Side-chain substitutions in a nanobody designed against a DUF1643 protein

The target is a DUF1643 domain-containing protein from Pseudomonadota: MHRDAALSRCRRYRYALWRRWDDTAPTVLFVMLNPSTADARQDDPTIRRCMGFAQAWGFGGLAVGNLFALRSPDPDDLRRAVTAGGPLAAIGPRNAGWLRRLAQESAQVVAAWGQHGELLHRGTAVARLFPTLHCLGQTQAGHPRHPLYVAASTPLRPWLPPPSGIALSSGIP

The starting binder is a 113-residue nanobody: QVQLQESGGGLVQPGGSLRLSCAASGTTILGVKTGWYRQAPGKERELVASIWSNGSTNYAESVEGRFTISRDNVKNTLYLQMNSLKPEDTAMYYCRDWNTNSWGQGTQVTVSS

In silico complex, binder last:
């Protein structure tokens, strides 16, 4: 298994994480809220669940990106970081560029960030980077569900970005 | 619930061609990976061809250059174009959708003089 991650120099941000087990098959990208404890060598329960999904769907690897690159196990740390240092303190200054790169390297993009993607309207902004999205289901309010909150057998379904009356923009933070 | 139905099999002479179809029914669109398997009498089921939603394909070595997998997302249908058929291509052919782990019931292909 090939394992890698892209961290900022200060190590407070993780912009990308990769796991590959079959070089003959393409990669799926999961876009979640923010990184927790997983890094290049260690998996957490979320990464293990994503690998299970990717393997069942026939992919040869996964990539992970996030709405916010700030590493924390507590979503409330995102709000505190924004309050203390502005939006880029939670998002990470290189995150939009990494999300575009990860999308280009992947055959499929899965939105899976949950309700906390409402912070800074970040879920809506990031969804516009991807012309085609899937999800594991939606909450009642329409948020794409996190991999740990659905059954391991849950199939992917198409997830549409906001209506075309709102132009897609590459100028998001 | 996805239901998959294969069609287009039949009897054909060596060197001939057939086009298999797999229609997905219900409310589910074909998933992110779909493909064709075959099972000859007395042999294990083998993967023949697969296609991902981004258009990437993979083929068994025994059929590469002769078979072409494709899909039509508007018709929700998977295809296998089989050219230059050989007696060893004789098998029951099944389609599969990995997203829902669904299989069709199969269509028989017989290549015989």
């Amino acid at each position: 298994m090939h394992r890698d991650a892209a961290l900022s120099r200060c190590r407070r941000y993780r912009y990308a994480l990769w796991r590959r087990w079959d070089d003959t098959a393409p990669t799926v990208l999961f876009v979640m809220l923010n990184p927790s404890t997983a890094d290049a060598r260690q998996d957490d329960p979320t990464i293990r669940r994503c690998m299970g999904f990717a393997q069942a769907w026939g992919f040869g690897g996964l990539a992970v990106g996030n709405l916010f690159a700030l590493r924390s196990p507590d979503p409330d740390d995102l709000r505190r970081a924004v309050t203390a240092g502005g939006p880029l303190a939670a998002i990470g200054p290189r995150n939009a560029g990494w999300l575009r790169r990860l999308a280009q390297e992947s055959a499929q993009v899965v939105a899976a960030w949950g309700q906390h993607g409402e912070l800074l309207h970040r879920g809506t902004a990031v969804a516009r980077l991807f012309p085609t999205l899937h999800c594991l289901g939606q909450t009642q309010a329409g948020h794409p569900r996190h991999p740990l909150y659905v059954a391991a057998s849950t199939p992917l379904r198409p997830w549409l970005p906001p209506p075309s009356g709102i132009a897609l923009s590459s100028g998001i933070p | 619930q996805v239901q998959l139905q294969e069609s287009g099999g039949g009897l054909v002479q060596p060197g001939g061609s057939l086009r298999l179809s797999c229609a997905a029914s219900g409310t589910t669109i074909l998933g992110v990976k779909t493909g064709w398997y075959r099972q000859a009498p007395g042999k294990e089921r083998e993967l023949v061809a697969s296609i991902w939603s981004n258009g990437s394909t993979n083929y068994a070595e025994s059929v590469e250059g002769r078979f072409t997998i494709s899909r039509d997302n508007v018709k929700n249908t998977l295809y296998l174009q089989m050219n230059s058929l050989k007696p060893e291509d004789t098998a029951m052919y099944y389609c599969r959708d990995w997203n829902t782990n669904s299989w069709g019931q199969g269509t028989q292909v017989t290549v015989s003089s």

The site comprises target loops around Thr24–Pro26, Gly58–Phe59, Ala107, His134 and Pro155–Leu156, with Trp57 on a helix and Gln108 on a strand. All structures and effects on binding described here come from computation, not experiment. Numbering is sequential along each chain and follows no antibody scheme.

In the binder's CDR1, Val32 rests against target Phe59, Gln108 and Leu156, and Lys33 against target Gly58. In CDR2, Trp52 covers target Ala25, Pro26 and Phe59 and hydrogen-bonds to the Gly58 backbone, while Ser53 hydrogen-bonds to target Gln108 and Asn54 meets target Ala107. In CDR3, Trp98 lies against target Trp57, and Asn99 contacts target Pro155 and Leu156, hydrogen-bonding to the latter's backbone. Each design alters the best binder so far, called the baseline.

The Ser53Gly, Asn99Asp and Thr100Leu design is predicted to perform far worse than the baseline. Glycine removes the hydroxyl that bonds to target Gln108, aspartate lacks the amide donor available to the target Leu156 backbone, and leucine enlarges a residue that only grazes target Pro155. The variant has no reliable placement, so its new contacts are unknown.

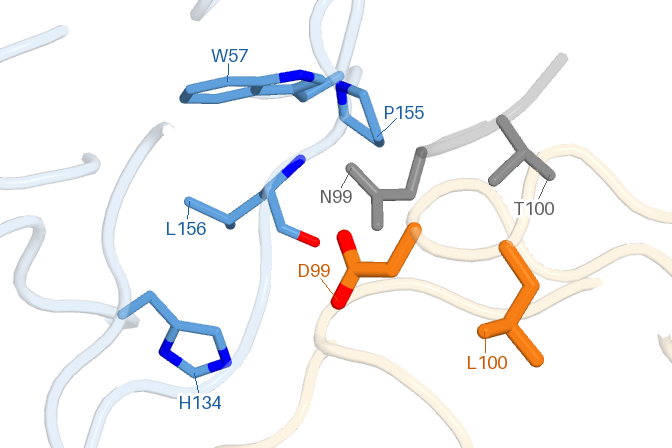
Asn99Asp and Thr100Leu, with old side chains gray, new ones orange, and target Trp57, His134, Pro155 and Leu156 blue. Throughout, dashed lines are the polar contacts of just the one model drawn; the text goes by what most predictions agree on, which may be fewer bonds.

For Lys33Met with Asn54Ser, the prediction is a large setback. The substitutions remove a charge beside target Gly58 and shorten the side chain against target Ala107. Either could matter, but the modelled complex is too uncertain to distinguish them.

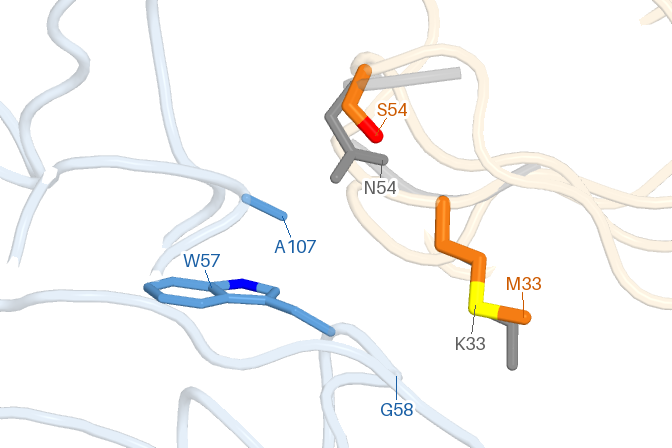
Lys33Met and Asn54Ser, overlaid on the baseline pose, with target Trp57, Gly58 and Ala107.

The computed binding outcome for Lys33Arg, Trp52Leu and Ser53His is a large loss against the baseline. No dependable arrangement emerges. Leucine plausibly cannot replace the broad ring over target Ala25, Pro26 and Phe59, although the bulkier residues introduced beside target Gly58 and Gln108 may also contribute.

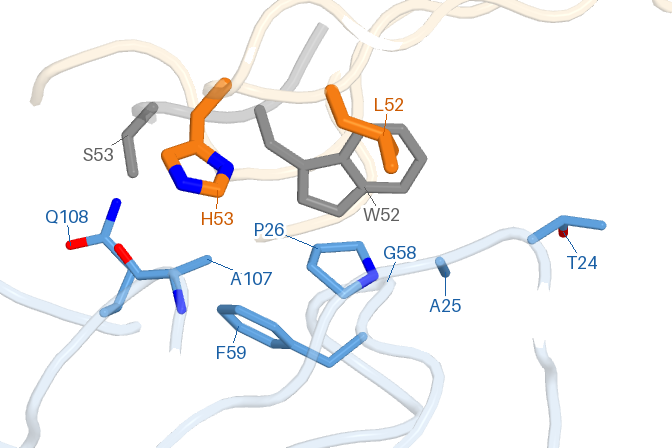
Trp52Leu and Ser53His near target Ala25, Pro26, Gly58, Phe59 and Gln108.

With Asn54Ser and Asn99Gln, the nanobody is expected to bind far less well than the baseline, and its position becomes uncertain. Glutamine keeps the amide but extends it by one carbon, perhaps overshooting the target Leu156 backbone. The accompanying serine, beside target Ala107, prevents a firm attribution.

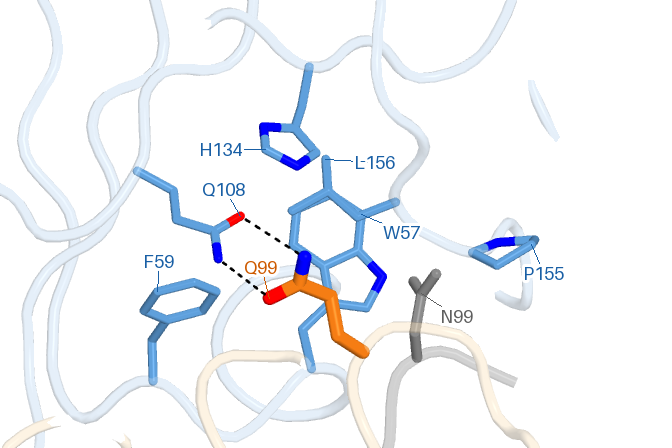
Asn99Gln among target Trp57, His134, Pro155 and Leu156.

Ser53Arg, Asn54Ser and Asn99Leu amount to a severe predicted setback. Leucine resembles asparagine in size but offers no side-chain hydrogen bond to target Leu156, and arginine is much longer than the serine that reaches target Gln108. Without a trustworthy complex, these remain possible explanations.

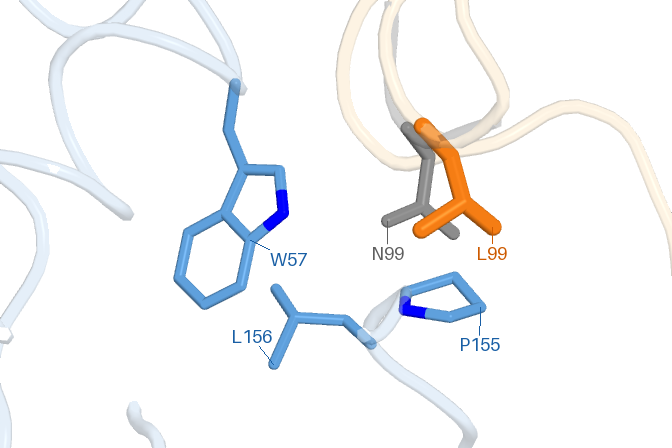
Asn99Leu, superimposed on the baseline pose, with target Trp57, Pro155 and Leu156.

Relative to the baseline, the modelled outcome for Val32Pro, Ser53Asp and Asn58Leu is a wash. Proline retains target Gln108 and Leu156 but loses Phe59, aspartate preserves the hydrogen bond to Gln108, and leucine gives up a marginal contact with target Thr24. Binder Trp52 loses target Ala25 and its Gly58 bond, and binder Asn54 leaves target Ala107, while binder Trp98 gains target Gly58. The interface appears to tolerate this rearrangement, but the substitutions are not carried forward.

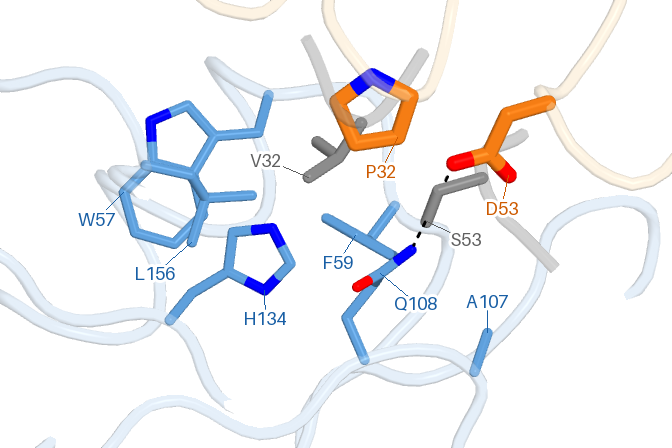
Val32Pro and Ser53Asp beside target Phe59, Ala107, Gln108 and Leu156.

The Ser53Lys and Asn99Tyr design fares far worse than the baseline in the prediction. Two compact hydrogen-bonding residues become much larger, which may crowd target Gln108 and the Pro155–Leu156 loop, although the binder cannot be positioned well enough to confirm this.

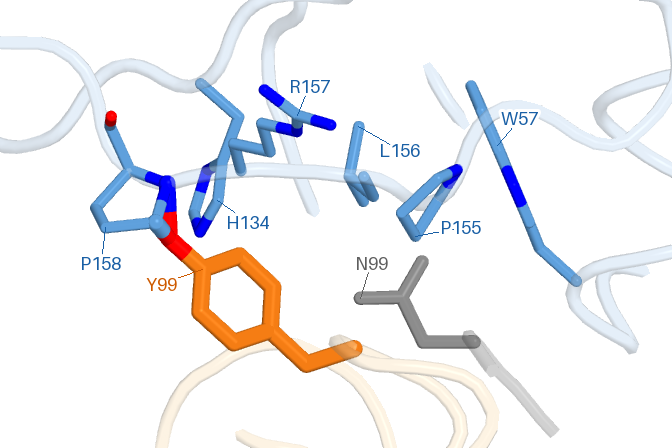
Asn99Tyr with target Trp57, His134 and Pro155 through Pro158.

For Val32Ala with Asn54Ile, the computed result is a major setback. Alanine offers less nonpolar surface to target Phe59 and Leu156, while isoleucine puts a branched hydrocarbon in place of the amide beside target Ala107. No credible binding geometry shows which matters more.

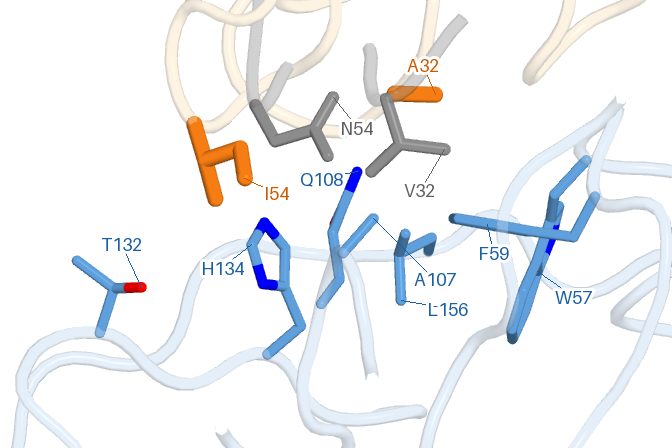
Val32Ala and Asn54Ile near target Phe59, Ala107, Gln108 and Leu156.

The predicted outcome for Val32Leu with Asn58Leu is a heavy loss against the baseline, with no settled placement. Asn58Leu also occurs in the earlier neutral design, so suspicion falls on binder Leu32, which may be too long for the space beside target Phe59 and Leu156. The differing companion substitutions make that inference tentative.

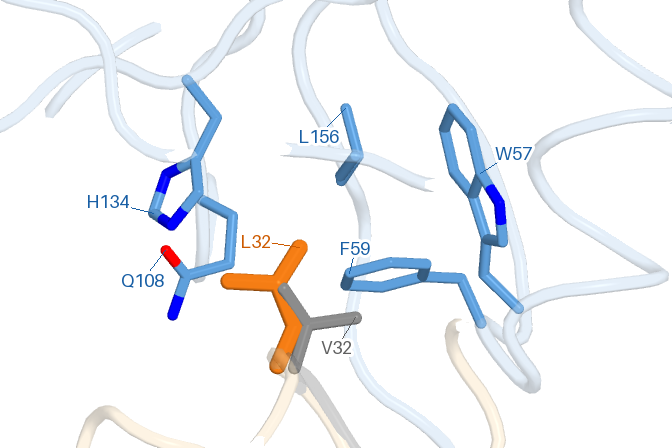
Val32Leu among target Trp57, Phe59, Gln108 and Leu156.

Lys33Leu with Ser53Leu is modelled to perform far below the baseline. Hydrocarbon replaces both the charged group near target Gly58 and the hydroxyl bonded to target Gln108. Lost polarity is a reasonable explanation, but the new contacts cannot be established.

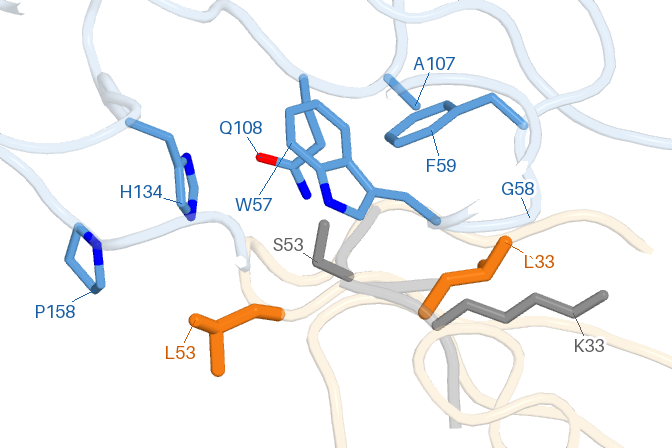
Lys33Leu and Ser53Leu with target Trp57, Gly58, Ala107 and Gln108.

Val32Ile, Trp52Lys and Ser53Lys together give a large predicted setback and an ill-defined complex. A flexible, charged lysine seems a poor substitute for the ring over target Pro26 and Phe59. The other substitutions both add bulk near target Gln108 and may compound the problem.

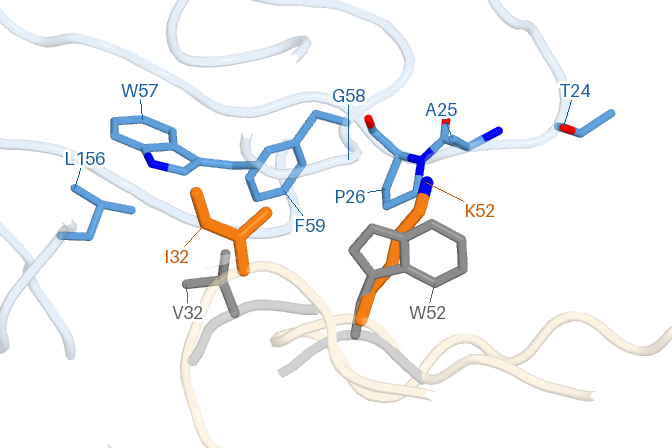
Val32Ile and Trp52Lys, overlaid on the baseline pose, with target Ala25, Pro26, Phe59 and Leu156.

Compared with the baseline, Ser53Gly with Asn99Asp brings a steep loss in computed binding, again without a reliable orientation. This repeats the first design without Thr100Leu, showing that the pair suffices for the decline. Disrupted hydrogen bonding to target Gln108 or Leu156 is a likely reason.

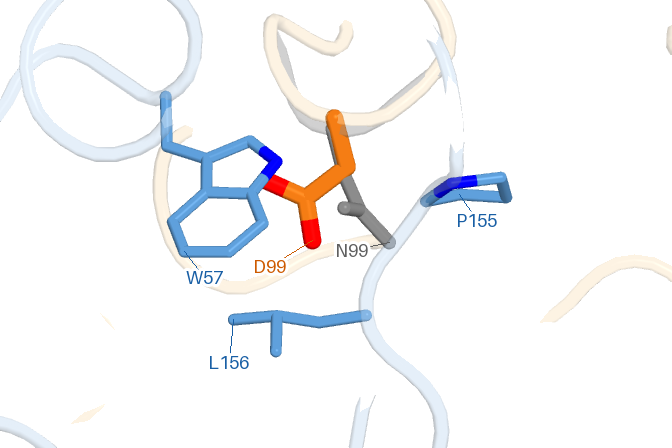
Asn99Asp, placed on the baseline pose, beside target Trp57, Pro155 and Leu156.

The Trp52Tyr and Asn58Lys design is predicted to perform better than the baseline. Tyrosine keeps an aromatic face against target Pro26 and Phe59 and a hydrogen bond to the Gly58 backbone, trading contact with Ala25 for packing against Gly58. Where binder Asn58 only brushes target Thr24, the longer lysine lies against it and forms a hydrogen bond. That reach may explain the gain, though neither substitution is tested alone. Both enter the baseline.

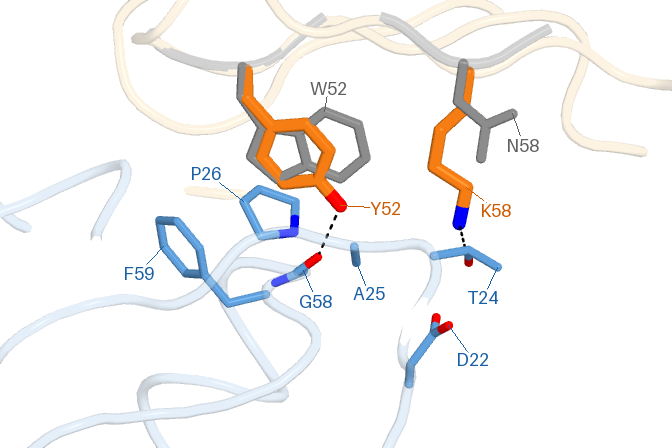
Trp52Tyr and Asn58Lys with target Asp22, Thr24, Pro26, Gly58 and Phe59.

For Val32Pro with Lys33Arg, the prediction is a setback. In the current baseline, binder Val32 touches target Trp57, Phe59 and Leu156, whereas proline reaches Phe59 and Gln108. Arginine maintains the contact with target Gly58. Binder Tyr52 gains target Ala25 and binder Trp98 gains target Gly58, but these additions apparently do not offset the lost hydrophobic packing. The baseline stands.

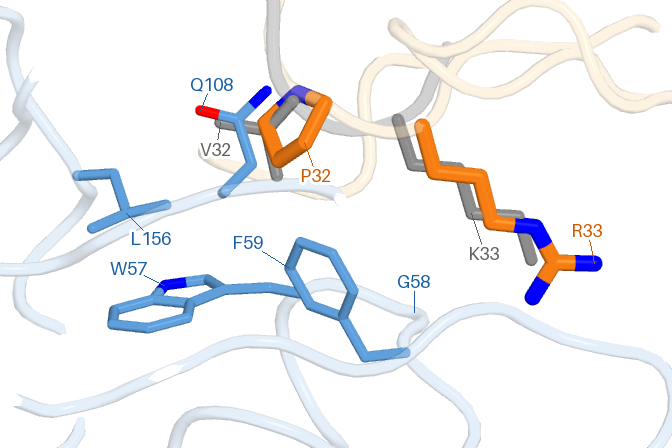
Val32Pro and Lys33Arg near target Trp57, Gly58, Phe59, Gln108 and Leu156.

The computed binding outcome for Thr28Asp with Ser56Leu is a gain over the baseline. Binder Thr28 has no persistent partner, but aspartate hydrogen-bonds to target His134 and touches Pro158. Leucine turns a glancing approach to target Pro26 into packing that suits its nonpolar ring. Meanwhile, the hydrogen bond to target Gln108 passes from binder Ser53 to the backbone of binder Gly31. The broader interface probably helps, and both substitutions are retained.

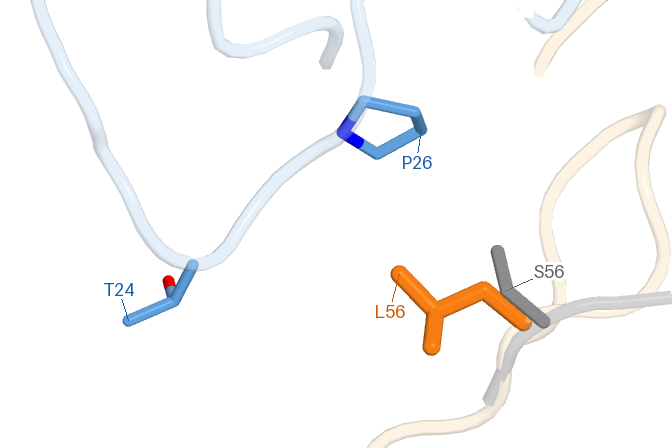
Ser56Leu beside target Thr24 and Pro26.

With Tyr52Asp and Asn99Glu, the design is expected to perform far worse than the baseline. Carboxylates replace the ring against target Pro26 and Phe59 and the amide beside target Leu156. Neither can donate a hydrogen bond, and both are costly to bury, which may explain why no convincing complex is obtained.

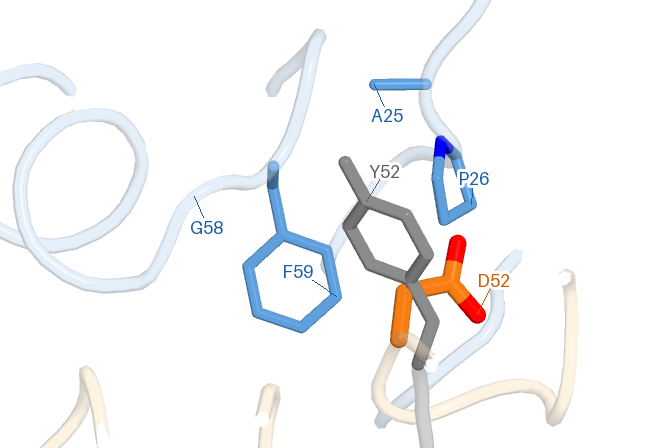
Tyr52Asp, superimposed on the baseline pose, with target Ala25, Pro26, Gly58 and Phe59.

Leu30Ser, Gly31Val and Trp98Tyr yield a predicted improvement. Valine keeps glycine's backbone hydrogen bond to target Gln108 and adds a side chain against target His134 and Leu156. Serine gives up leucine's faint contact with Gln108, and tyrosine preserves aromatic packing with target Trp57. Binder Lys33 gains a backbone-to-backbone hydrogen bond with Trp57, while binder Asp28 loses its bond to His134. The new valine packing is a plausible cause but is not isolated, and all three substitutions join the baseline.

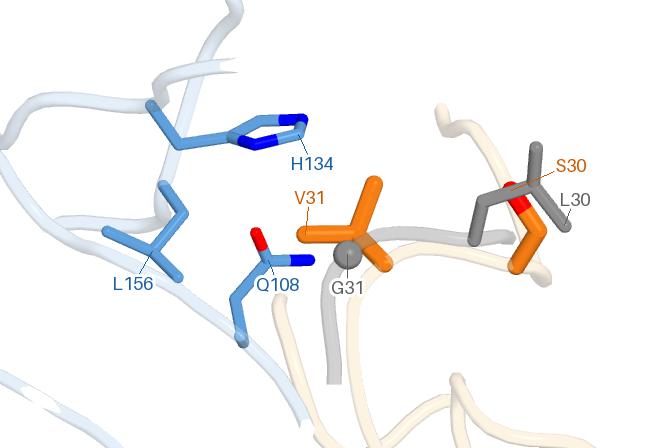
Gly31Val and Leu30Ser with target Gln108, His134 and Leu156.

Against that baseline, the modelled outcome for Val31Tyr, Asn54Met and Tyr98Trp is a large loss. Binder Tyr31 keeps its backbone bond to target Gln108 and its contact with His134, but meets Pro158 instead of Leu156. Methionine still touches target Ala107, and tryptophan target Trp57. Binder Lys33 and Ser53 lose their hydrogen bonds to the backbones of Trp57 and Ala107, respectively, although binder Lys58 gains one to the target Thr24 backbone. Since earlier baselines accommodate Trp98, the larger residues at binder positions 31 and 54 are the likelier causes.

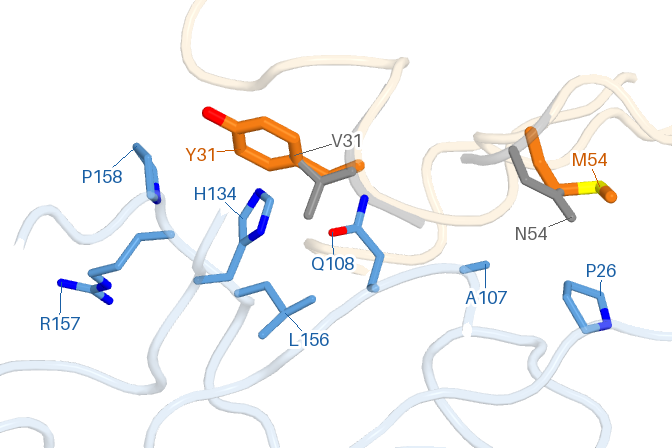
Val31Tyr and Asn54Met near target Ala107, Gln108, His134, Leu156 and Pro158.

The best design overall carries Thr28Asp, Leu30Ser, Gly31Val, Trp52Tyr, Ser56Leu, Asn58Lys and Trp98Tyr: QVQLQESGGGLVQPGGSLRLSCAASGTDISVVKTGWYRQAPGKERELVASIYSNGLTKYAESVEGRFTISRDNVKNTLYLQMNSLKPEDTAMYYCRDYNTNSWGQGTQVTVSS

It is predicted to bind far better than the starting nanobody, and its interface is modelled with confidence. Here binder Lys58 also forms a salt bridge with target Asp22, and binder Tyr52 lies over target Ala25 and Pro26 without its earlier Gly58 bond. Binder Asp28 and Leu56 are no longer among the steady contacts, so their lasting contribution is unclear.

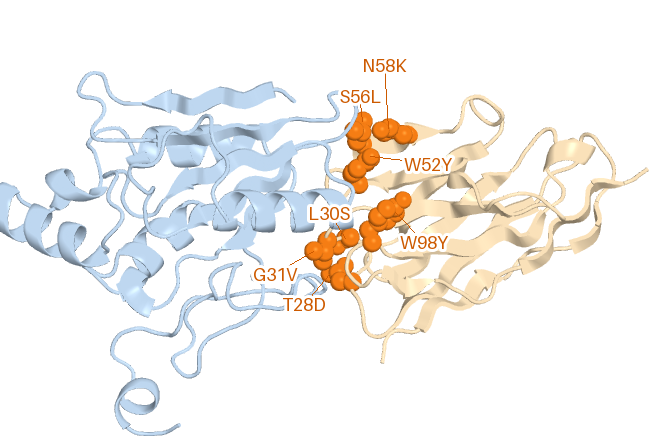
The whole final complex, with the target pale blue, the binder pale orange, and side chains that differ from the start as orange spheres.

The predictions favor compact nonpolar residues in CDR1, with Val31 against target His134 and Leu156 and Val32 against target Trp57 and Phe59. They favor aromatic rings at binder positions 52 and 98, facing target Pro26 and Trp57 respectively, and a long, positively charged residue at binder position 58 that reaches target Asp22 and Thr24. Small polar residues complete the interface: Ser53 and Asn54 at target Ala107, and Asn99 at target Pro155 and Leu156. The binder backbone at positions 31 and 33 adds hydrogen bonds to target Gln108 and Trp57.

The predictions disfavor designs with a nonaromatic residue at binder position 52, a large ring at 31, a resized aliphatic side chain at 32, or glycine or a bulky residue at 53. Every design that replaces binder Lys33, Asn54 or Asn99 also loses predicted binding. Because the substitutions always come in groups, these preferences are inferences, but together they favor preserving the aromatic and hydrogen-bonding contacts while adding reach at positions that make little contact with the target.